# Shaping a minibinder for a MerR-type domain

A helical tyrosine, flanked by aspartates on one side and hydrophobic residues on the other, marks this site on an HTH merR-type domain-containing protein.

Target: MRIGELATKTGVSVRALRYYEEQGLLSAARSSGGQRHYLDDAVDRVYLIQMLYAAGLSSRTILDLLPCVDAKVNTPQSRAMLRAERDRIDRQITQLRQARKRLDEVIALSESPTNGCTRTDTDAVVA

Starting 64-residue binder: SSEEIISAIRSMSRGEKRAGFRAAMQAVNRIRAAADDDDDDAEERINELLQLASYFFVFYFWLN

Backbone model:
């Protein structure tokens, strides 16, 4: 099938499909006329790429993982890659939680009568 | 429950698992095409379908 038909079948834009090719995640074959041509299994590949991006994986991680998926082999290496990505996401959650905690403290200080930045404190010094 | 869903998927034929994966992802893409950017109900439905697709992924593409 041509790229337009693949886009229609998957509901993914032609622009997204070309991006997947640029990242090395999706490959087209060439017809005898030199035109790009996709087999039916390209539908599975497009959906797989979408799902892996939605899980937070980078293009590089997906690229490294796909040979194991294509071989239908669950290796210790492929499991380690998924754990590393899970650990990266855990670190991001920790950093966001810390940022929210800092913001909560700023909000609390801004509402405290003893620590507020009010004109009353400034006026007492000036007056 | 997740355990009931996983048990049902594990018992499917390979062809049924492949079809389930395609159907889940097709539904995700249809909802994205129809929904506004701030549609919280659509986002929740998409997340549920992506979880379902991940179960099909494991049993069809990876556990063999």
């Amino acid at each position: 099938m041509r790229i337009g038909e693949l886009a229609t079948k998957t509901g993914v834009s032609v622009r997204a499909l070309r991006y997947y090719e640029e990242q090395g995640l999706l490959s087209a074959a060439r017809s005898s006329g030199g035109q790009r041509h996709y087999l039916d299994d390209a539908v599975d590949r497009v959906y797989l790429i979408q799902m892996l991006y939605a899980a937070g994986l980078s293009s590089r991680t997906i690229l490294d993982l796909l040979p194991c998926v294509d071989a239908k082999v669950n290796t210790p290496q492929s499991r380690a890659m998924l754990r590393a990505e899970r650990d990266r996401i855990d670190r991001q959650i920790t950093q966001l939680r810390q940022a929210r905690k800092r913001l909560d403290e700023v909000i609390a200080l801004s509402e405290s009568p003893t620590n507020g930045c009010t004109r009353t404190d400034t006026d007492a010094v000036v007056a | 429950s997740s355990e009931e869903i996983i048990s049902a998927i594990r018992s499917m034929s390979r062809g049924e698992k492949r079809a389930g994966f395609r159907a889940a992802m097709q539904a995700v893409n249809r909802i994205r095409a129809a929904a506004d950017d701030d549609d919280d109900d659509a986002e929740e439905r998409i997340n549920e379908l992506l979880q379902l697709a991940s179960y099909f992924f494991v049993f069809y593409f990876w556990l063999n």

The structures and effects described here are all computer predictions, not measurements.

From the binder's second helix, Phe21, Arg22 and Met25 surround that tyrosine, Tyr47, while the third helix lies against the neighbouring hydrophobic surface. Each trial makes substitutions in the template, the best design so far.

## Trial 1: F21Y/M25Y/Q26E

Q: In predicted binding, is F21Y/M25Y/Q26E an improvement or a regression?

A: A large regression, with no reliable placement on the target. Binder Phe21 and Met25 both rest against target Tyr47 and Met51, whereas binder Gln26 is peripheral. Two tyrosines may crowd this patch.

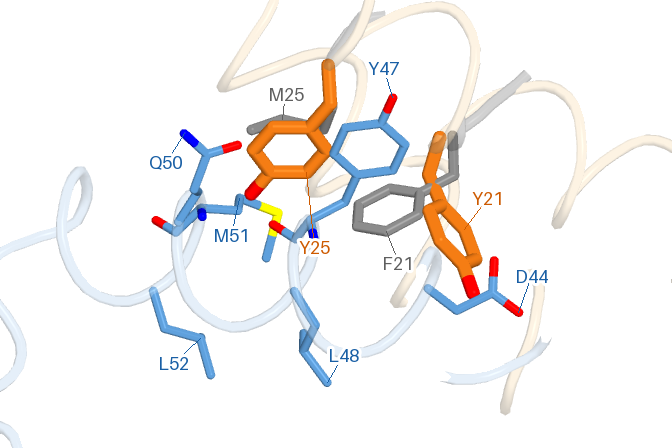
F21Y/M25Y overlaid on the template's pose, with old side chains gray, new ones orange, and target residues, including Tyr47 and Met51, blue. In every panel, a dashed line is a polar contact in that particular model; a bond that most other predictions lack is treated as absent in the text.

## Trial 2: R14K/F21M/N29L

Q: Would R14K/F21M/N29L be expected to raise or lower binding?

A: Lower it sharply. Binder Met21 keeps phenylalanine's partners, and position 14 no longer approaches target Lys72. Leucine cannot make binder Asn29's hydrogen bonds to target Gln50 and the Thr10 backbone, a plausible cost.

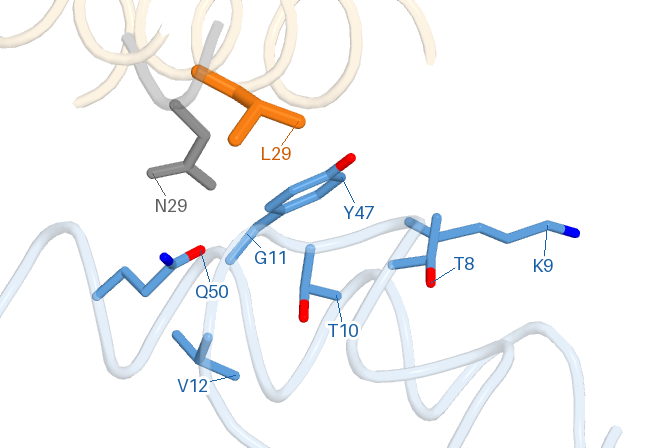
N29L near target Thr10, Gly11 and Gln50.

## Trial 3: G15E/Q26A/L50Y

Q: Will the target be bound less tightly after G15E/Q26A/L50Y?

A: No, more tightly in the prediction, and this becomes the template. On the third helix, binder Leu50 reaches only target Ala54; tyrosine's larger ring also covers Met51, which may help. Binder positions 15 and 26 make little or no contact, while Leu63 now meets target Asn74.

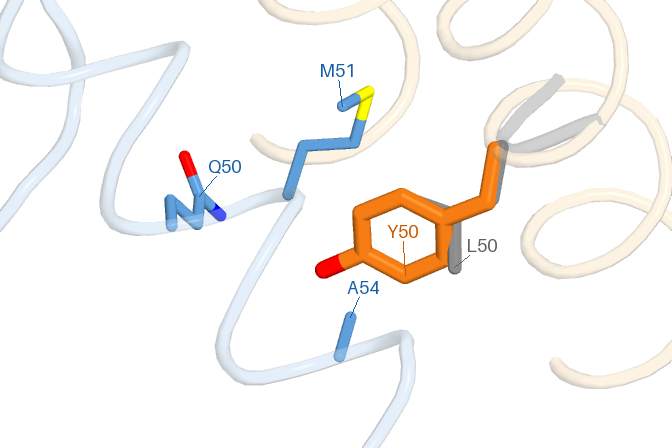
L50Y beside target Met51 and Ala54.

## Trial 4: R22P/M25I/N29E

Q: How would R22P/M25I/N29E change engagement with the target?

A: It greatly weakens modelled engagement, leaving no convincing complex. Proline cannot form binder Arg22's salt bridges to target Asp40 and Asp44, and may distort the helix. The other substitutions also alter contacting residues, so blame is uncertain.

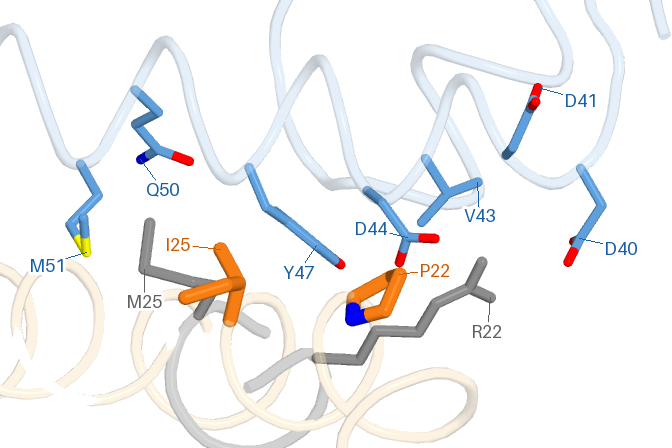
R22P/M25I overlaid on the template's pose near target Asp40, Asp44 and Tyr47.

## Trial 5: A26Y/A53S

Q: What does A26Y/A53S do to affinity?

A: It leaves predicted affinity about unchanged, and the template stays. Binder Tyr26 reaches target Lys9 and Thr10, and binder Ser53 meets target Met51. Binder Trp62 and Leu63 lose their packing against target Asn74, perhaps cancelling those gains.

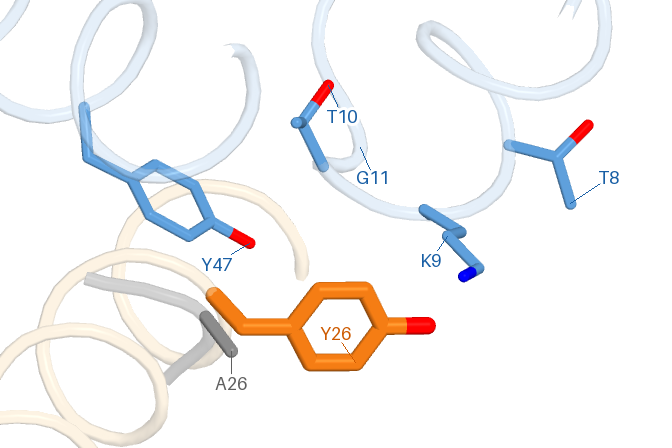
A26Y beside target Lys9 and Thr10.

## Trial 6: E15G/A26R/Y50L

Q: Is E15G/A26R/Y50L an improvement or a regression over the template?

A: A regression in computed binding. Contacts at binder positions 15 and 26 are unchanged, but Leu50 gives up target Met51, which fits a useful role for the ring.

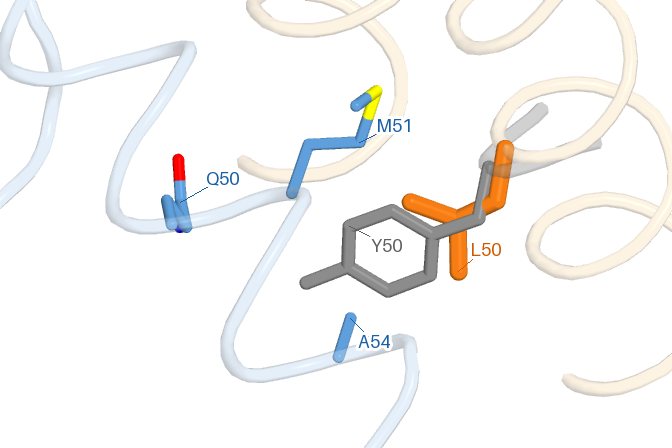
Y50L beside target Met51 and Ala54.

## Trial 7: Y50L/L63N

Q: Should Y50L/L63N raise or lower binding?

A: Neither; predicted binding is similar, so the template stays. Binder Leu50 again loses target Met51, and Asn63, in the binder's terminal loop, only grazes target Asn74. Binder Phe61 gains target Leu48, possibly compensating.

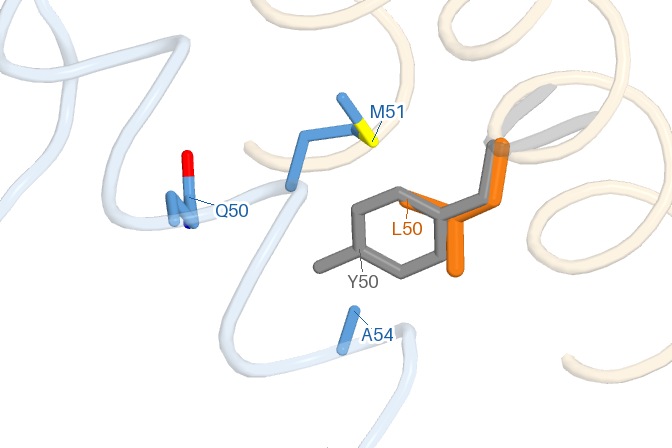
Y50L near target Gln50, Met51 and Ala54.

## Trial 8: F21Y/M25Q/N29Q

Q: Will the target be held less tightly after F21Y/M25Q/N29Q?

A: Yes, far less tightly by prediction, with no dependable binding arrangement. Binder positions 21 and 25 gain polar groups where they face target Tyr47, Leu48 and Met51, and burying such groups can be costly. The longer binder Gln29 may also misplace its hydrogen bonds.

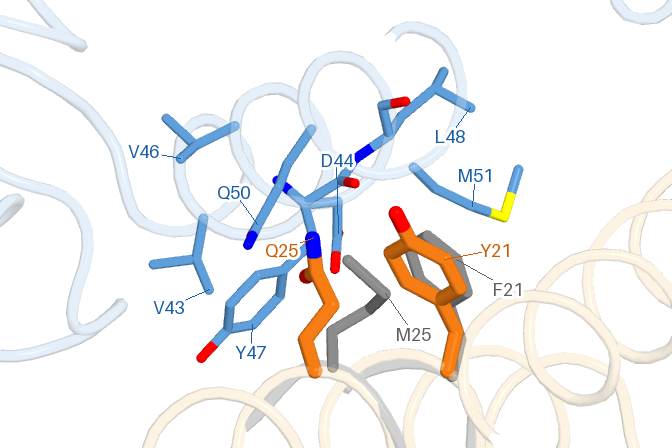
F21Y/M25Q overlaid on the template's pose near target Tyr47, Leu48 and Met51.

## Trial 9: F21W/M25L/Y50I

Q: Does F21W/M25L/Y50I improve binding?

A: No, it is a large predicted regression, and the binder's placement becomes uncertain. All three replacements are hydrophobic, suggesting that the target surface from Tyr47 to Ala54 demands a matching shape as well.

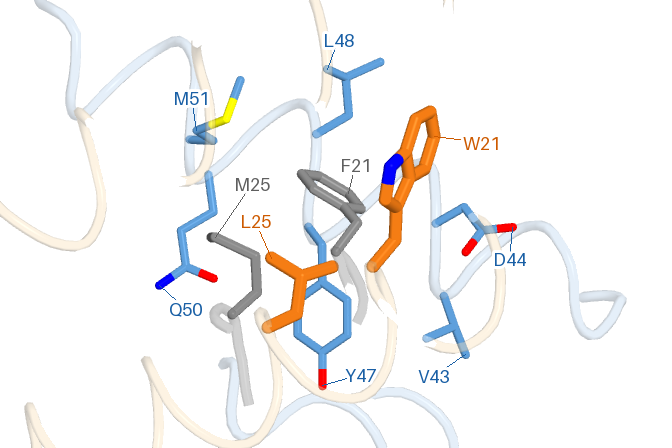
F21W/M25L overlaid on the template's pose near target Tyr47, Leu48 and Met51.

## Trial 10: R32K/L63N

Q: How would R32K/L63N change engagement?

A: It strengthens modelled engagement, and both substitutions carry forward. Binder Lys32 brushes target Gln50, while binder Asn63 touches target Asn74 less than leucine does. The benefit may be indirect: binder Trp62 trades a hydrogen bond to target Val73 for a backbone-to-backbone one with Asn74, and binder Arg14 settles against target Lys72.

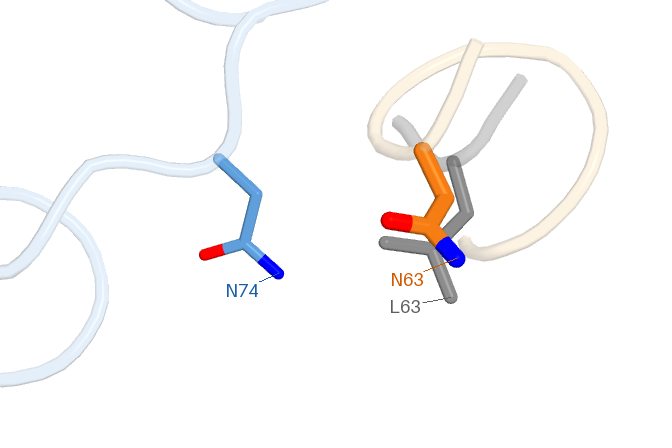
L63N beside target Asn74.

## Trial 11: R22K/K32R/Y60A

Q: What does R22K/K32R/Y60A do to affinity?

A: It lowers predicted affinity greatly. Binder Lys22 keeps target Asp44 and Tyr47 but loses Asp40 and Val43, and binder Arg18 also loses its bridge to target Asp40. Arginine's broad, forked tip probably offers more than charge, although light contacts at binder positions 32 and 60 vanish too.

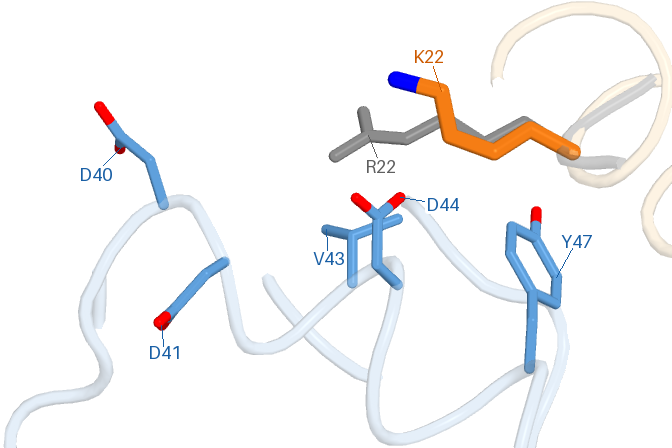
R22K near target Asp40, Asp44 and Tyr47.

## Trial 12: F21L/R22E/Y50R

Q: Is F21L/R22E/Y50R an improvement or a regression?

A: A severe regression in predicted binding, without a trustworthy complex. Binder Glu22 would face target Asp40 and Asp44, probably repelling them, and the binder also surrenders two contacting aromatic rings.

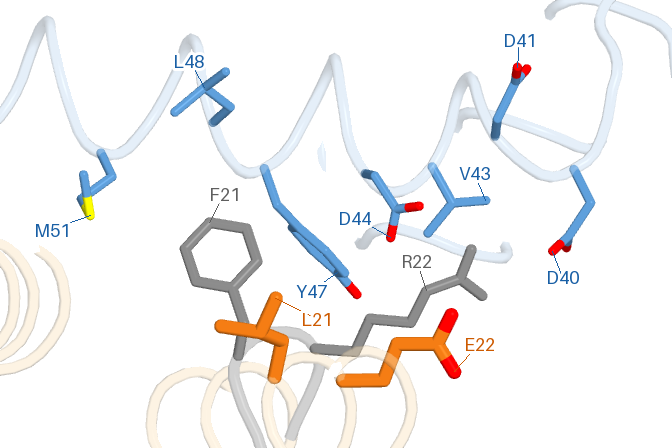
F21L/R22E overlaid on the template's pose near target Asp40, Asp44 and Tyr47.

## Trial 13: A53R/F57L

Q: Would A53R/F57L be expected to raise or lower binding?

A: Lower it greatly; no clear docking emerges. On the binder's third helix, Ala53 adjoins target Met51, and binder Phe57 covers target Leu48, Met51 and Val69. Arginine may crowd this nonpolar surface, or leucine may underfill it.

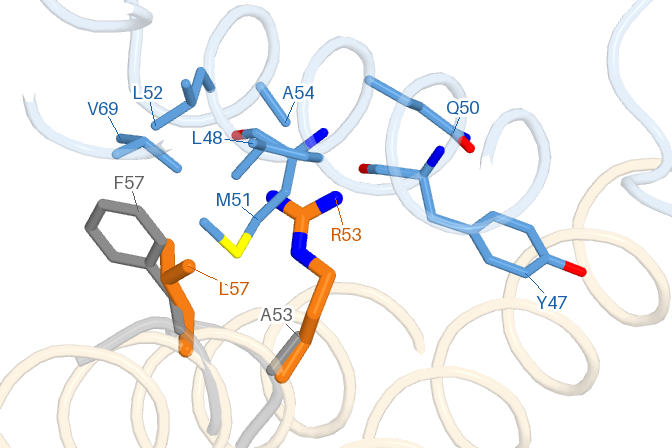
A53R/F57L overlaid on the template's pose near target Leu48, Met51 and Val69.

## Trial 14: R22N/F57M/W62S

Q: Will the target be bound less tightly after R22N/F57M/W62S?

A: Yes, much less tightly as computed, with the arrangement unresolved. The binder loses Arg22's charge, Phe57's ring and Trp62's broad surface against target residues including Leu65, Val69 and Leu82. Their separate effects cannot be distinguished.

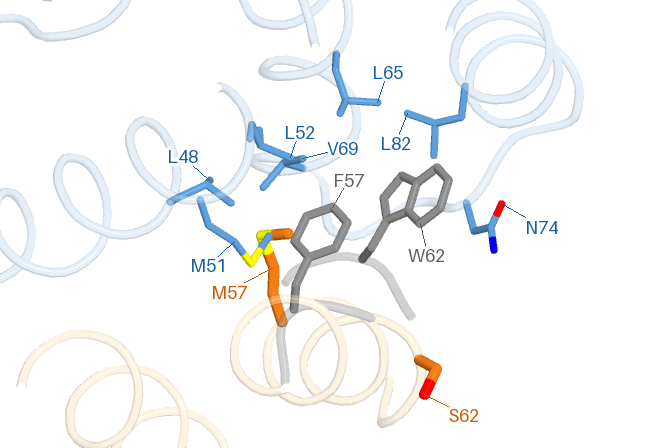
F57M/W62S overlaid on the template's pose near target Leu48, Val69 and Leu82.

## Trial 15: A26S/K32I/N64D

Q: Does A26S/K32I/N64D improve binding?

A: No; predicted binding is on par, and the template stays. All three positions only skim the target, and binder Asp64 loses a faint contact with target Lys72. Binder Tyr50 gains a hydrogen bond to target Gln50, while binder Trp62 loses its bond to target Asn74.

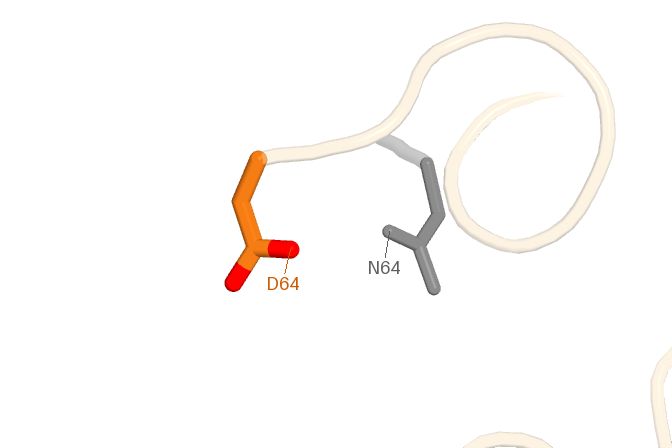
N64D, with the old binder overlaid on the new pose and no target residue near enough to draw.

## Trial 16: S2R/D40E/W62L

Q: How would S2R/D40E/W62L change engagement?

A: It strengthens predicted engagement, giving a new template. Binder positions 2 and 40 make no lasting target contact. Binder Leu62 exchanges tryptophan's wide footprint for target Cys68 and Val69, keeping the backbone bond to Asn74, and binder Phe57 shifts from target Val69 to Leu52. The smaller residue may let the helix seat better.

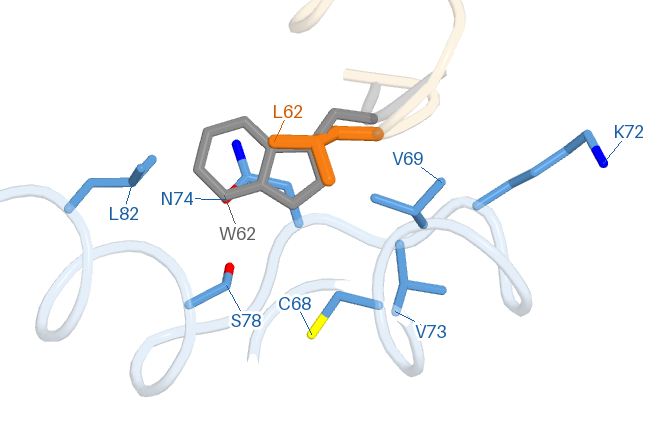
W62L near target Cys68, Val69 and Asn74.

## Trial 17: Y50R/A53L

Q: What does Y50R/A53L do to affinity?

A: It lowers computed affinity steeply, leaving no credible placement. Binder Arg50 would bring charge to target Met51 and Ala54, while binder Leu53 adds bulk near that same methionine. Either could spoil the fit.

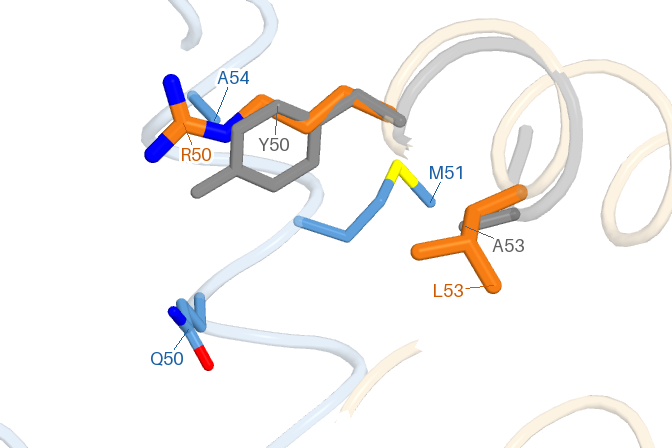
Y50R/A53L overlaid on the template's pose near target Met51 and Ala54.

## What this target wants

The best design comes from trial 16 and carries S2R/G15E/Q26A/R32K/D40E/L50Y/W62L/L63N. It is predicted to bind far better than the start, with a confidently modelled interface.

Final binder: SREEIISAIRSMSREEKRAGFRAAMAAVNRIKAAADDDDEDAEERINELYQLASYFFVFYFLNN

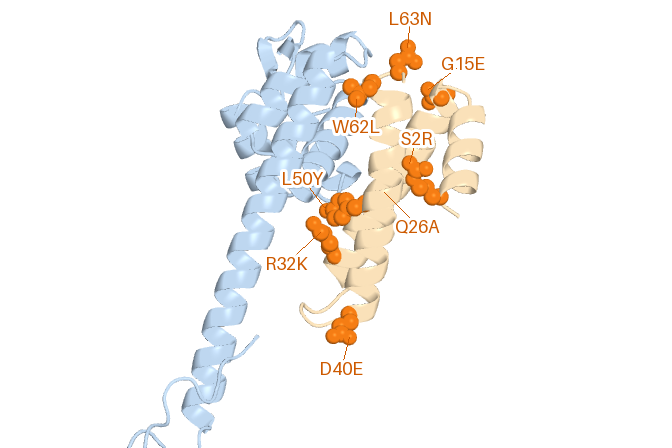
The final complex, with the target pale blue, the binder pale orange and substituted side chains as orange spheres.

On the binder's second helix, the predictions favor arginines at 18 and 22 facing target Asp40 and Asp44, phenylalanine at 21 and methionine at 25 around target Tyr47, and a hydrogen-bonding asparagine at 29.

On the third helix, they favor aromatic rings at 50, 57 and 61 over the target's hydrophobic surface, a small residue at 53, and leucine at 62 against target Cys68 and Val69. Binder positions 26, 32 and 64 appear more tolerant.

Because substitutions come in groups, individual preferences remain inferences. Still, the predictions argue against replacing binder Arg22, even with lysine, reshaping or adding polarity at 21 and 25, removing the ring at 57, and putting charge at 50 or bulk at 53.